Scientist: The target is an N-acetyltransferase from Actinomycetes, or possibly one domain of it, and the binder is a nanobody.

Target sequence: MTSQGTEESGTSDVSVTNDEAGQQYTASLDGESVGTAAYERSGDSIVFTHTVVEPAAEGRGVGSALVRHALDEAREQQLTVVPKCQFVAAYIERHPEYQDLTN

Starting nanobody: DVQLQESGGGSVQAGGSLTLSCTASGLTDGKPGMGWYRQAPGKERELIATITRRGRAYYKDSVQGRFIITRDNTGDNTKSTVTLQMNRLKPEDTAVYYCNTLDLDEERNTWGQGTRVTVSS

Where is the site?

Colleague: It spans the target's stretch from P83 to R94, much of it helical, and a glycine-rich loop around G59. Numbering runs sequentially along each chain, with no antibody scheme. All structures and binding effects here are computed, and none comes from experiment.

Scientist: The starting nanobody is our incumbent. What does the swap G33A in CDR1 do?

Colleague: Predicted affinity is higher, so this candidate becomes the incumbent. Glycine only grazes the target's Q86, while alanine brushes A90 too. The added methyl may fill a little space or steady the loop.

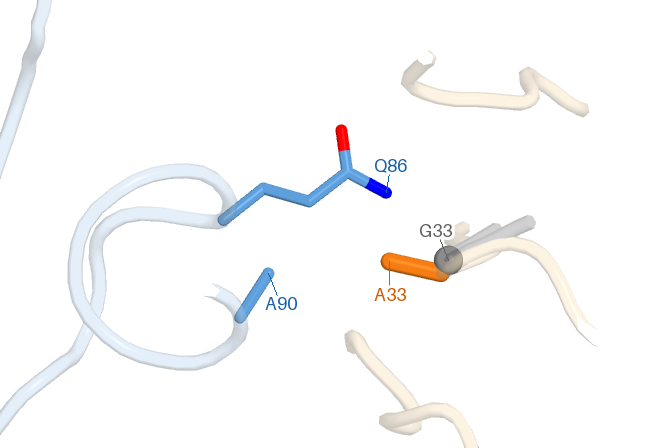
G33A near target Q86 and A90, with the old side chain gray, the new one orange and target residues blue. In every panel, a dashed line is a polar contact in that particular model; some don't hold up in repeat predictions, and the text doesn't count them.

Scientist: What about A33G with Y58G in CDR2 and L104I in CDR3?

Colleague: That candidate is far less likely to bind, by the model, and has no reliable placement. In the incumbent, Y58 rests on the target's P83 and A89, and L104 on F87, A90 and R94. Removing a ring and reshaping the leucine could disrupt both patches, but the swaps' effects can't be separated.

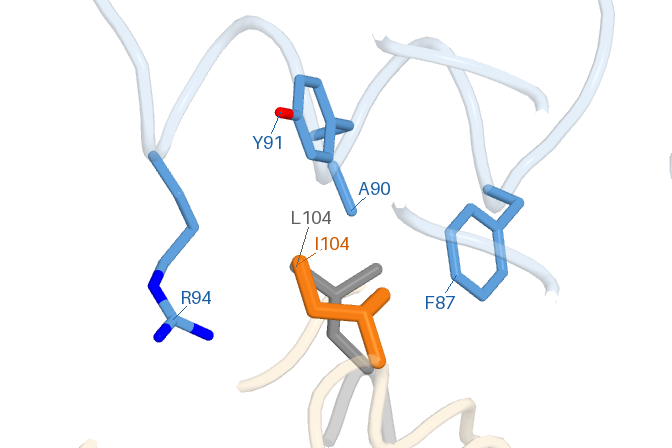
L104I beside target F87, A90, Y91 and R94.

Scientist: And R53N and R54Y in CDR2, with R108H in CDR3?

Colleague: They are predicted to be very damaging, leaving the binding geometry uncertain. The incumbent's R53 and R54 hydrogen-bond through their backbones to the target's E93, and R108 forms a salt bridge with its E58. Losing positive charge near these glutamates is a plausible cause.

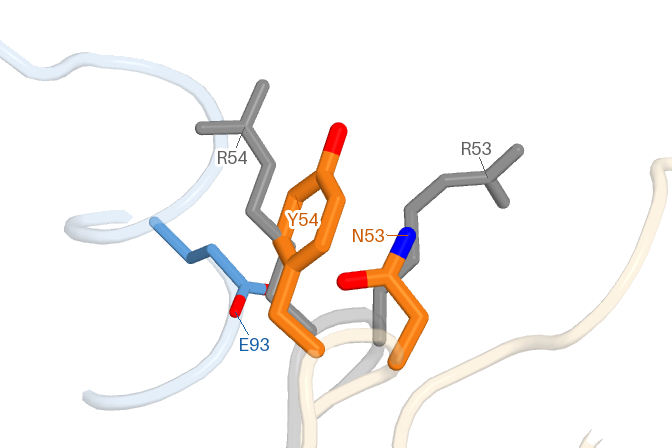
R54Y and R53N near target E93, with the variant laid onto the earlier design's pose.

Scientist: How do T52V in CDR2 and L102V and N109E in CDR3 fare?

Colleague: Predicted affinity is lower. V52 keeps threonine's contact with the target's A89 and E93 but lacks the hydroxyl to hydrogen-bond with E93. V102 still meets Q86 and F87, while E109 and the framework's L47 lose touch with Q86. No single swap can be blamed.

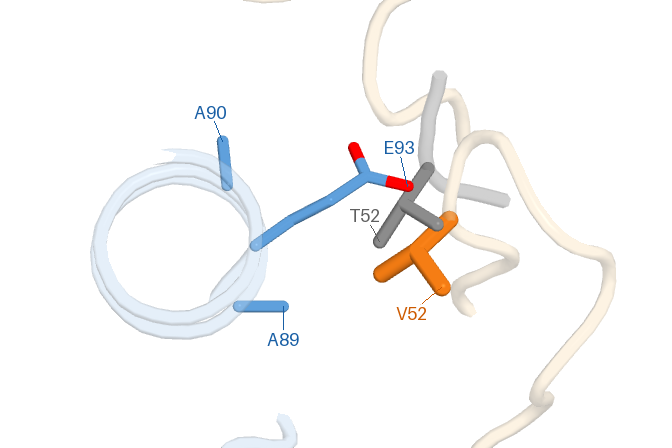
T52V against target A89, A90 and E93.

Scientist: Suppose we take R56I and Y58Q in CDR2, plus E107G in CDR3?

Colleague: The combination is predicted to be very harmful, and no dependable complex emerges. R56 only skims the target's T102 and N103, but Y58 covers P83 and A89, and E107 hydrogen-bonds to the backbone of G59, V62 and G63. Backbone NH groups in glycine-rich loops often cradle a negative group, which G107 cannot supply.

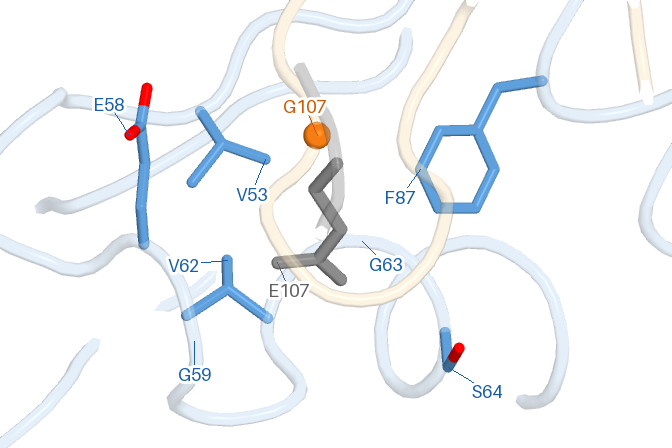
E107G with target V53, E58, G59, V62, G63, S64 and F87.

Scientist: What happens with T52V, R56G and L104W?

Colleague: Binding is far less likely, by the model, with no trustworthy arrangement to inspect. Tryptophan may be too bulky for leucine's place among the target's F87, A90 and R94. However, the hydroxyl that bonds to target E93 and the lightly engaged R56 disappear too.

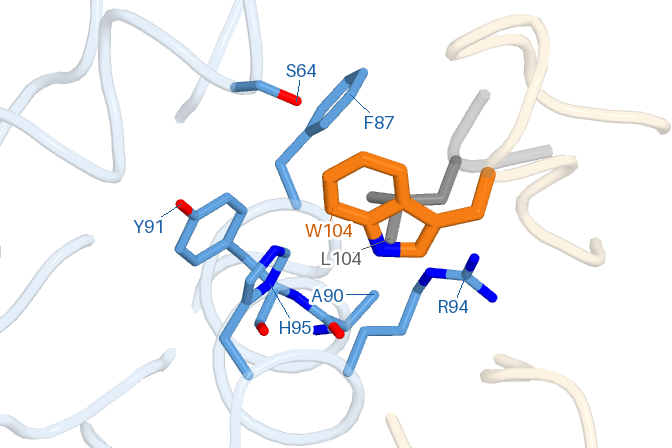
L104W amid target S64, F87, A90, Y91, R94 and H95.

Scientist: And Y59H in CDR2, with D105G and E106R in CDR3?

Colleague: This candidate is predicted to bind more weakly. H59 and R106 preserve their backbone bonds to the target's K84 and G59, respectively. G105 gives up aspartate's salt bridge to target R94, and the binder's E107 slips off G61. The lost charge pair is a reasonable suspect.

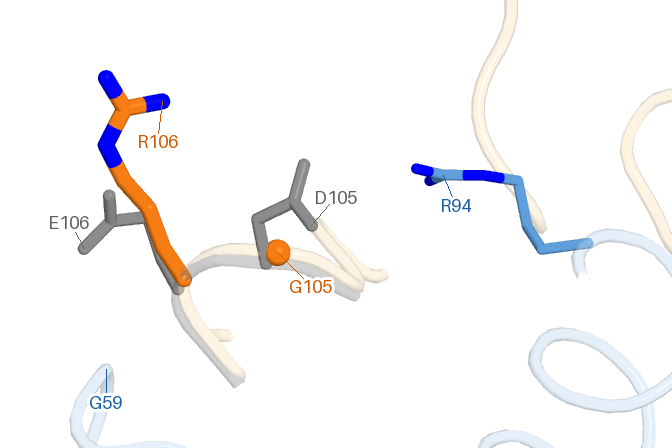
E106R and D105G near target G59 and R94.

Scientist: What do A33N, R53G and R54F give?

Colleague: Lower predicted affinity, so the incumbent stays. N33 sits more firmly on the target's A90 than alanine does, both CDR2 backbone bonds to E93 survive, and F54 still leans on E93. The contacts don't explain the decline, though removing arginines near a glutamate may matter.

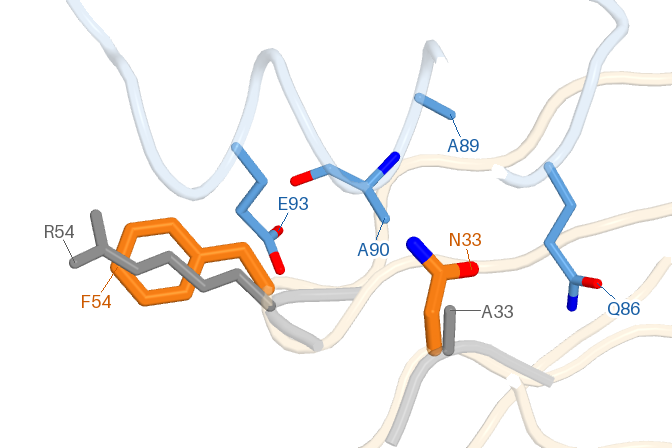
A33N and R54F with target Q86, A89, A90 and E93.

Scientist: What about L102V by itself?

Colleague: It is predicted to be very damaging. Valine touches the target's Q86 and F87 as leucine does, but other contacts shift. The binder's Y58 gains V82 and K84, and L104 gains Y91, while T52 loses A89 and E93, hydrogen bond included. Perhaps the shorter side chain reseats the nanobody at CDR2's expense.

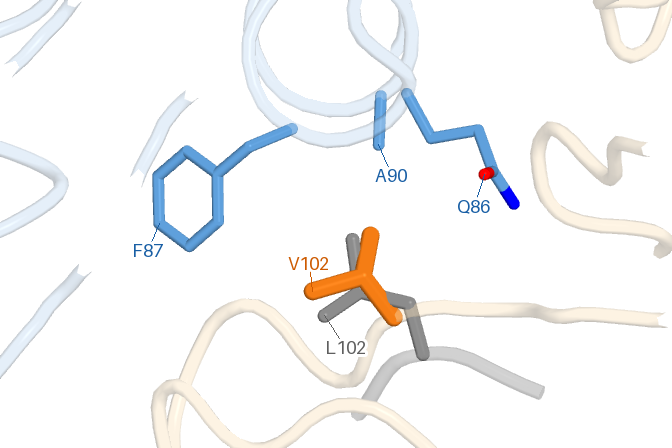
L102V beside target Q86, F87 and A90.

Scientist: Now M34I in CDR1, together with T52V and L102V?

Colleague: This candidate is predicted to bind much more tightly and becomes the incumbent. I34, like methionine, hardly reaches the target's Q86. V52 holds A89 and E93 without threonine's hydrogen bond, and V102 holds Q86 and F87. In CDR1, P32 settles onto target A90 and E93, and A33 onto A90, although the binder's Y37 and R53 lose their bonds to Q86 and E93. Both valines appear in a weaker candidate, so I infer that the combination matters, possibly by bringing CDR1 against the helix.

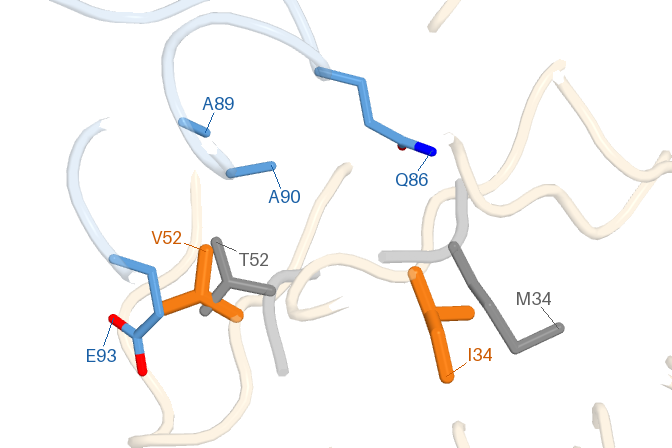
T52V and M34I with target Q86, A89, A90 and E93.

Scientist: How does R56F do on that incumbent?

Colleague: Predicted affinity is much lower. Arginine now lies against the target's Q99, which phenylalanine scarcely reaches. Around target E93, the binder's R53 regains its bond, but P32 loses contact and R54 loses its bond to the backbone. The ring seems to find no good seat in these surroundings.

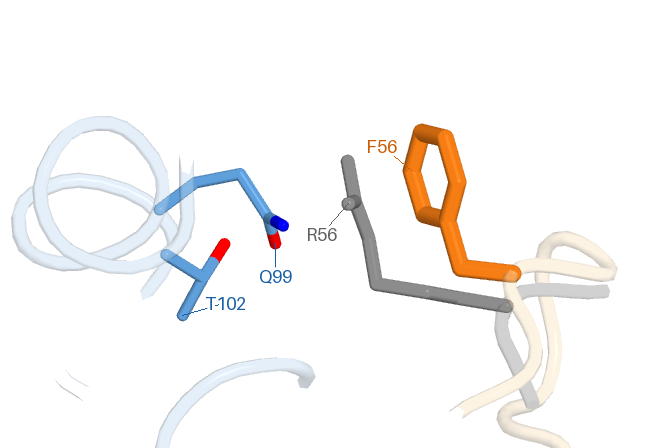
R56F near target Q99 and T102.

Scientist: And G30S and I34A in CDR1, with R54K?

Colleague: They are predicted to be tolerated, with about the same result, and the incumbent stays. S30 and A34 remain marginal contacts. K54 keeps arginine's salt bridge to the target's E93, though not its bond to that residue's backbone. The binder's D29 gains a salt bridge to R94, while T50 and the N100 backbone lose bonds to Q86. Gains and losses may cancel.

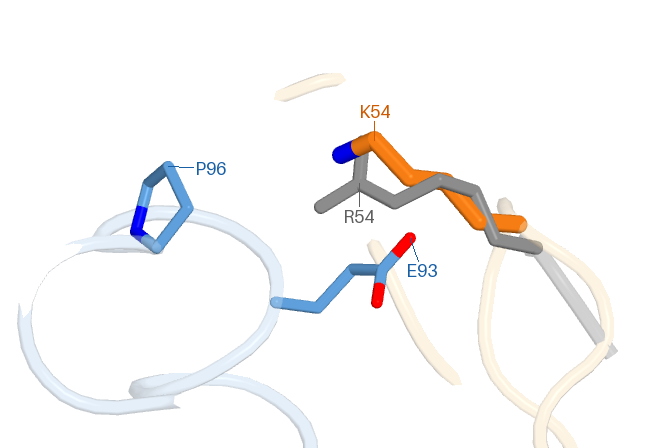
R54K beside target E93 and P96.

Scientist: What does G30K do alone?

Colleague: It is predicted to be very harmful. Glycine just skirts the target's R94, whereas lysine puts a positive charge close to that arginine. Repulsion is the likely explanation, consistent with neutral serine being accepted in the previous candidate.

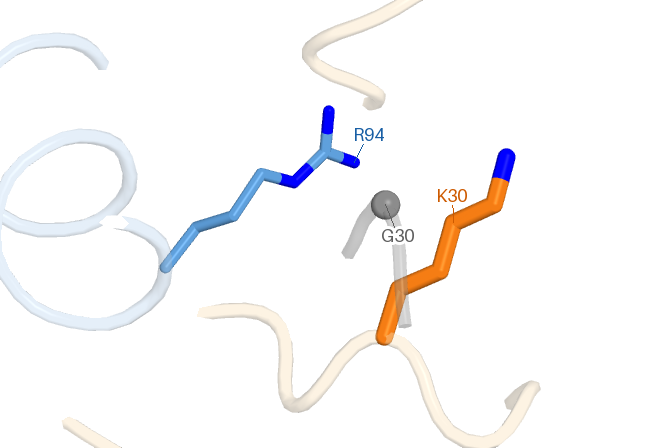
G30K next to target R94.

Scientist: What about A33G, V102L and E107D?

Colleague: The candidate is predicted to bind much more weakly, despite new hydrogen bonds elsewhere. G33 loses the target's A90 and loosens on Q86, while L102 keeps Q86 and F87. D107 still bonds to the G59 and G63 backbone but loses V62, along with contact to G61 and F87. Aspartate, a carbon shorter, may not reach far enough, though the other swaps could contribute.

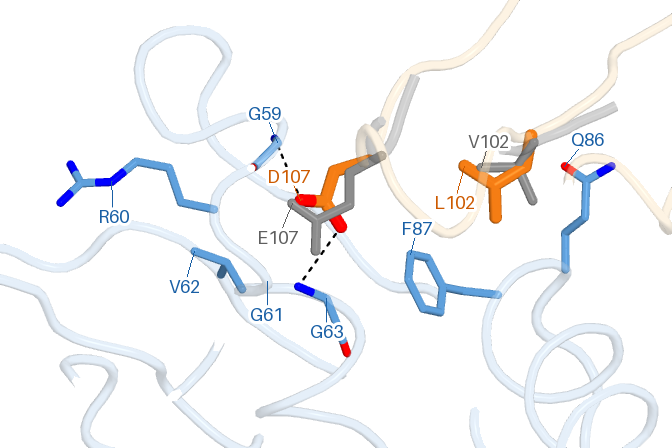
E107D and V102L with target G59, R60, G61, V62, G63, Q86 and F87.

Scientist: And V102A, E106F and E107R, all in CDR3?

Colleague: They make binding far less likely, by the model, and the pose is unresolved. Alanine offers the target's Q86 and F87 less surface than valine, and phenylalanine replaces a residue bonded backbone to backbone with G59. Arginine reverses the charge held by that glycine-rich loop, which is my main suspicion.

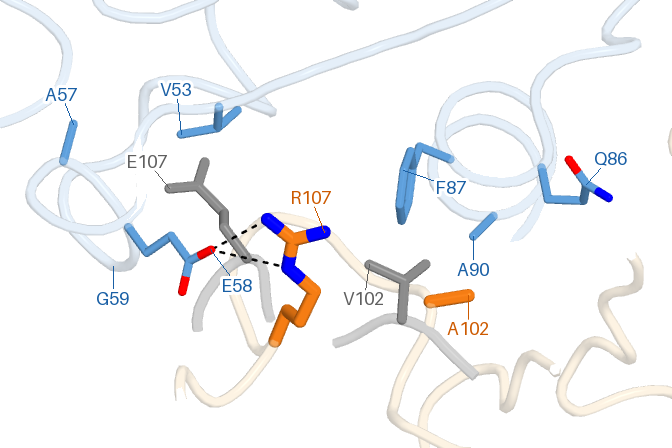
E107R and V102A with target V53, A57, E58, G59, Q86, F87 and A90.

Scientist: How do R54G, D103E and E106D compare?

Colleague: Predicted affinity falls sharply. G54 retains only its backbone bond to the target's E93, losing the salt bridge and side-chain contact. E103 stays peripheral to F87, and D106 keeps the backbone bond to G59. Other contacts rearrange, with the binder's P32 leaving A90. The missing arginine is the most visible loss, but it isn't isolated.

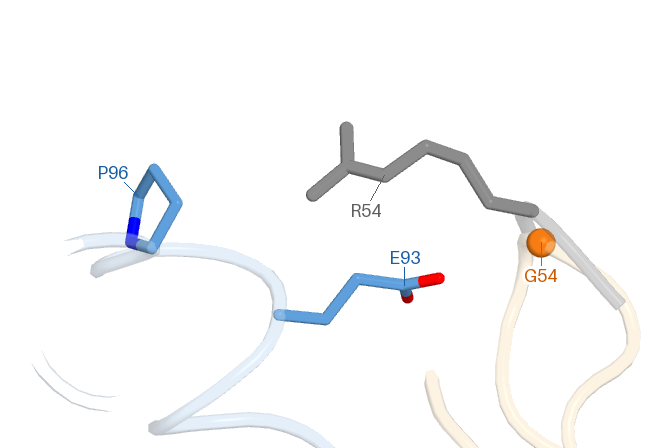
R54G near target E93 and P96.

Scientist: What about G30S, R56F and Y58V?

Colleague: Together they are predicted to be advantageous, giving a new incumbent. S30 still only grazes the target's R94. F56 trades arginine's contact with Q99 for P83 and T102, while V58 keeps P83 and releases A89. The binder's D29 pairs with R94, and R54 reaches Q99 while losing its bond to E93's backbone. Since R56F alone is predicted to be very harmful, the smaller V58 may make room for the ring, though serine's share is unknown.

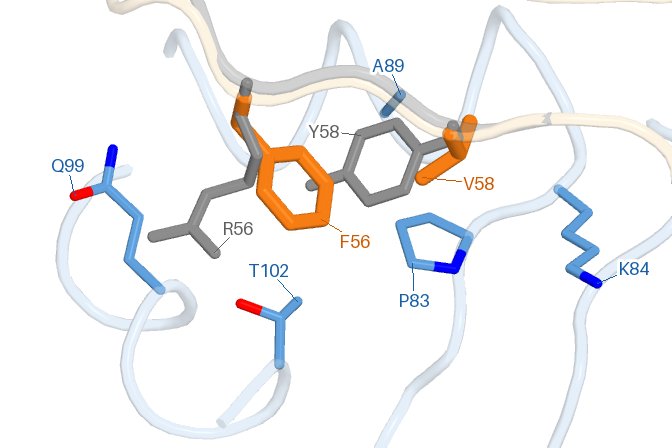
Y58V and R56F with target P83, K84, A89, Q99 and T102.

Scientist: Which design is best overall?

Colleague: That one, carrying G30S, G33A, M34I, T52V, R56F, Y58V and L102V. Its modelled interface is confident, and its predicted affinity is much higher than the start's.

Final nanobody: DVQLQESGGGSVQAGGSLTLSCTASGLTDSKPAIGWYRQAPGKERELIATIVRRGFAVYKDSVQGRFIITRDNTGDNTKSTVTLQMNRLKPEDTAVYYCNTVDLDEERNTWGQGTRVTVSS

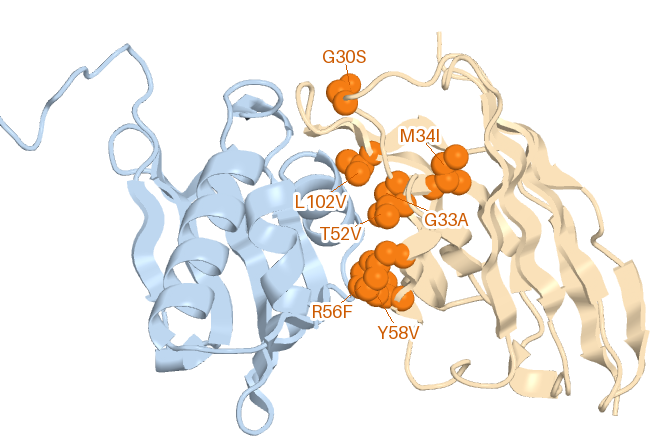
The whole final complex, with the target pale blue, the binder pale orange and side chains that differ from the start as orange spheres.

Scientist: So what does this target want from a binder?

Colleague: The predictions favor compact nonpolar side chains along its helix: the binder's P32, A33, V52, V102 and L104 cover the stretch from Q86 to R94, and T50 and N100 add hydrogen bonds to Q86. They also favor complementary charges, with binder D29 and D105 facing R94, D61 facing K84, R108 facing E58, and arginine or lysine at 54 facing E93. Glutamate at 107 suits the backbone of the target's glycine-rich loop.

They argue against positive charge at binder position 30 and, less certainly because those swaps come in groups, against shortening or reversing E107, replacing L104, or removing the charge at 54 or 105. V102 and F56 are each predicted to be damaging alone, so the model favors them only in company: V102 with I34 and V52, and F56 with S30 and V58.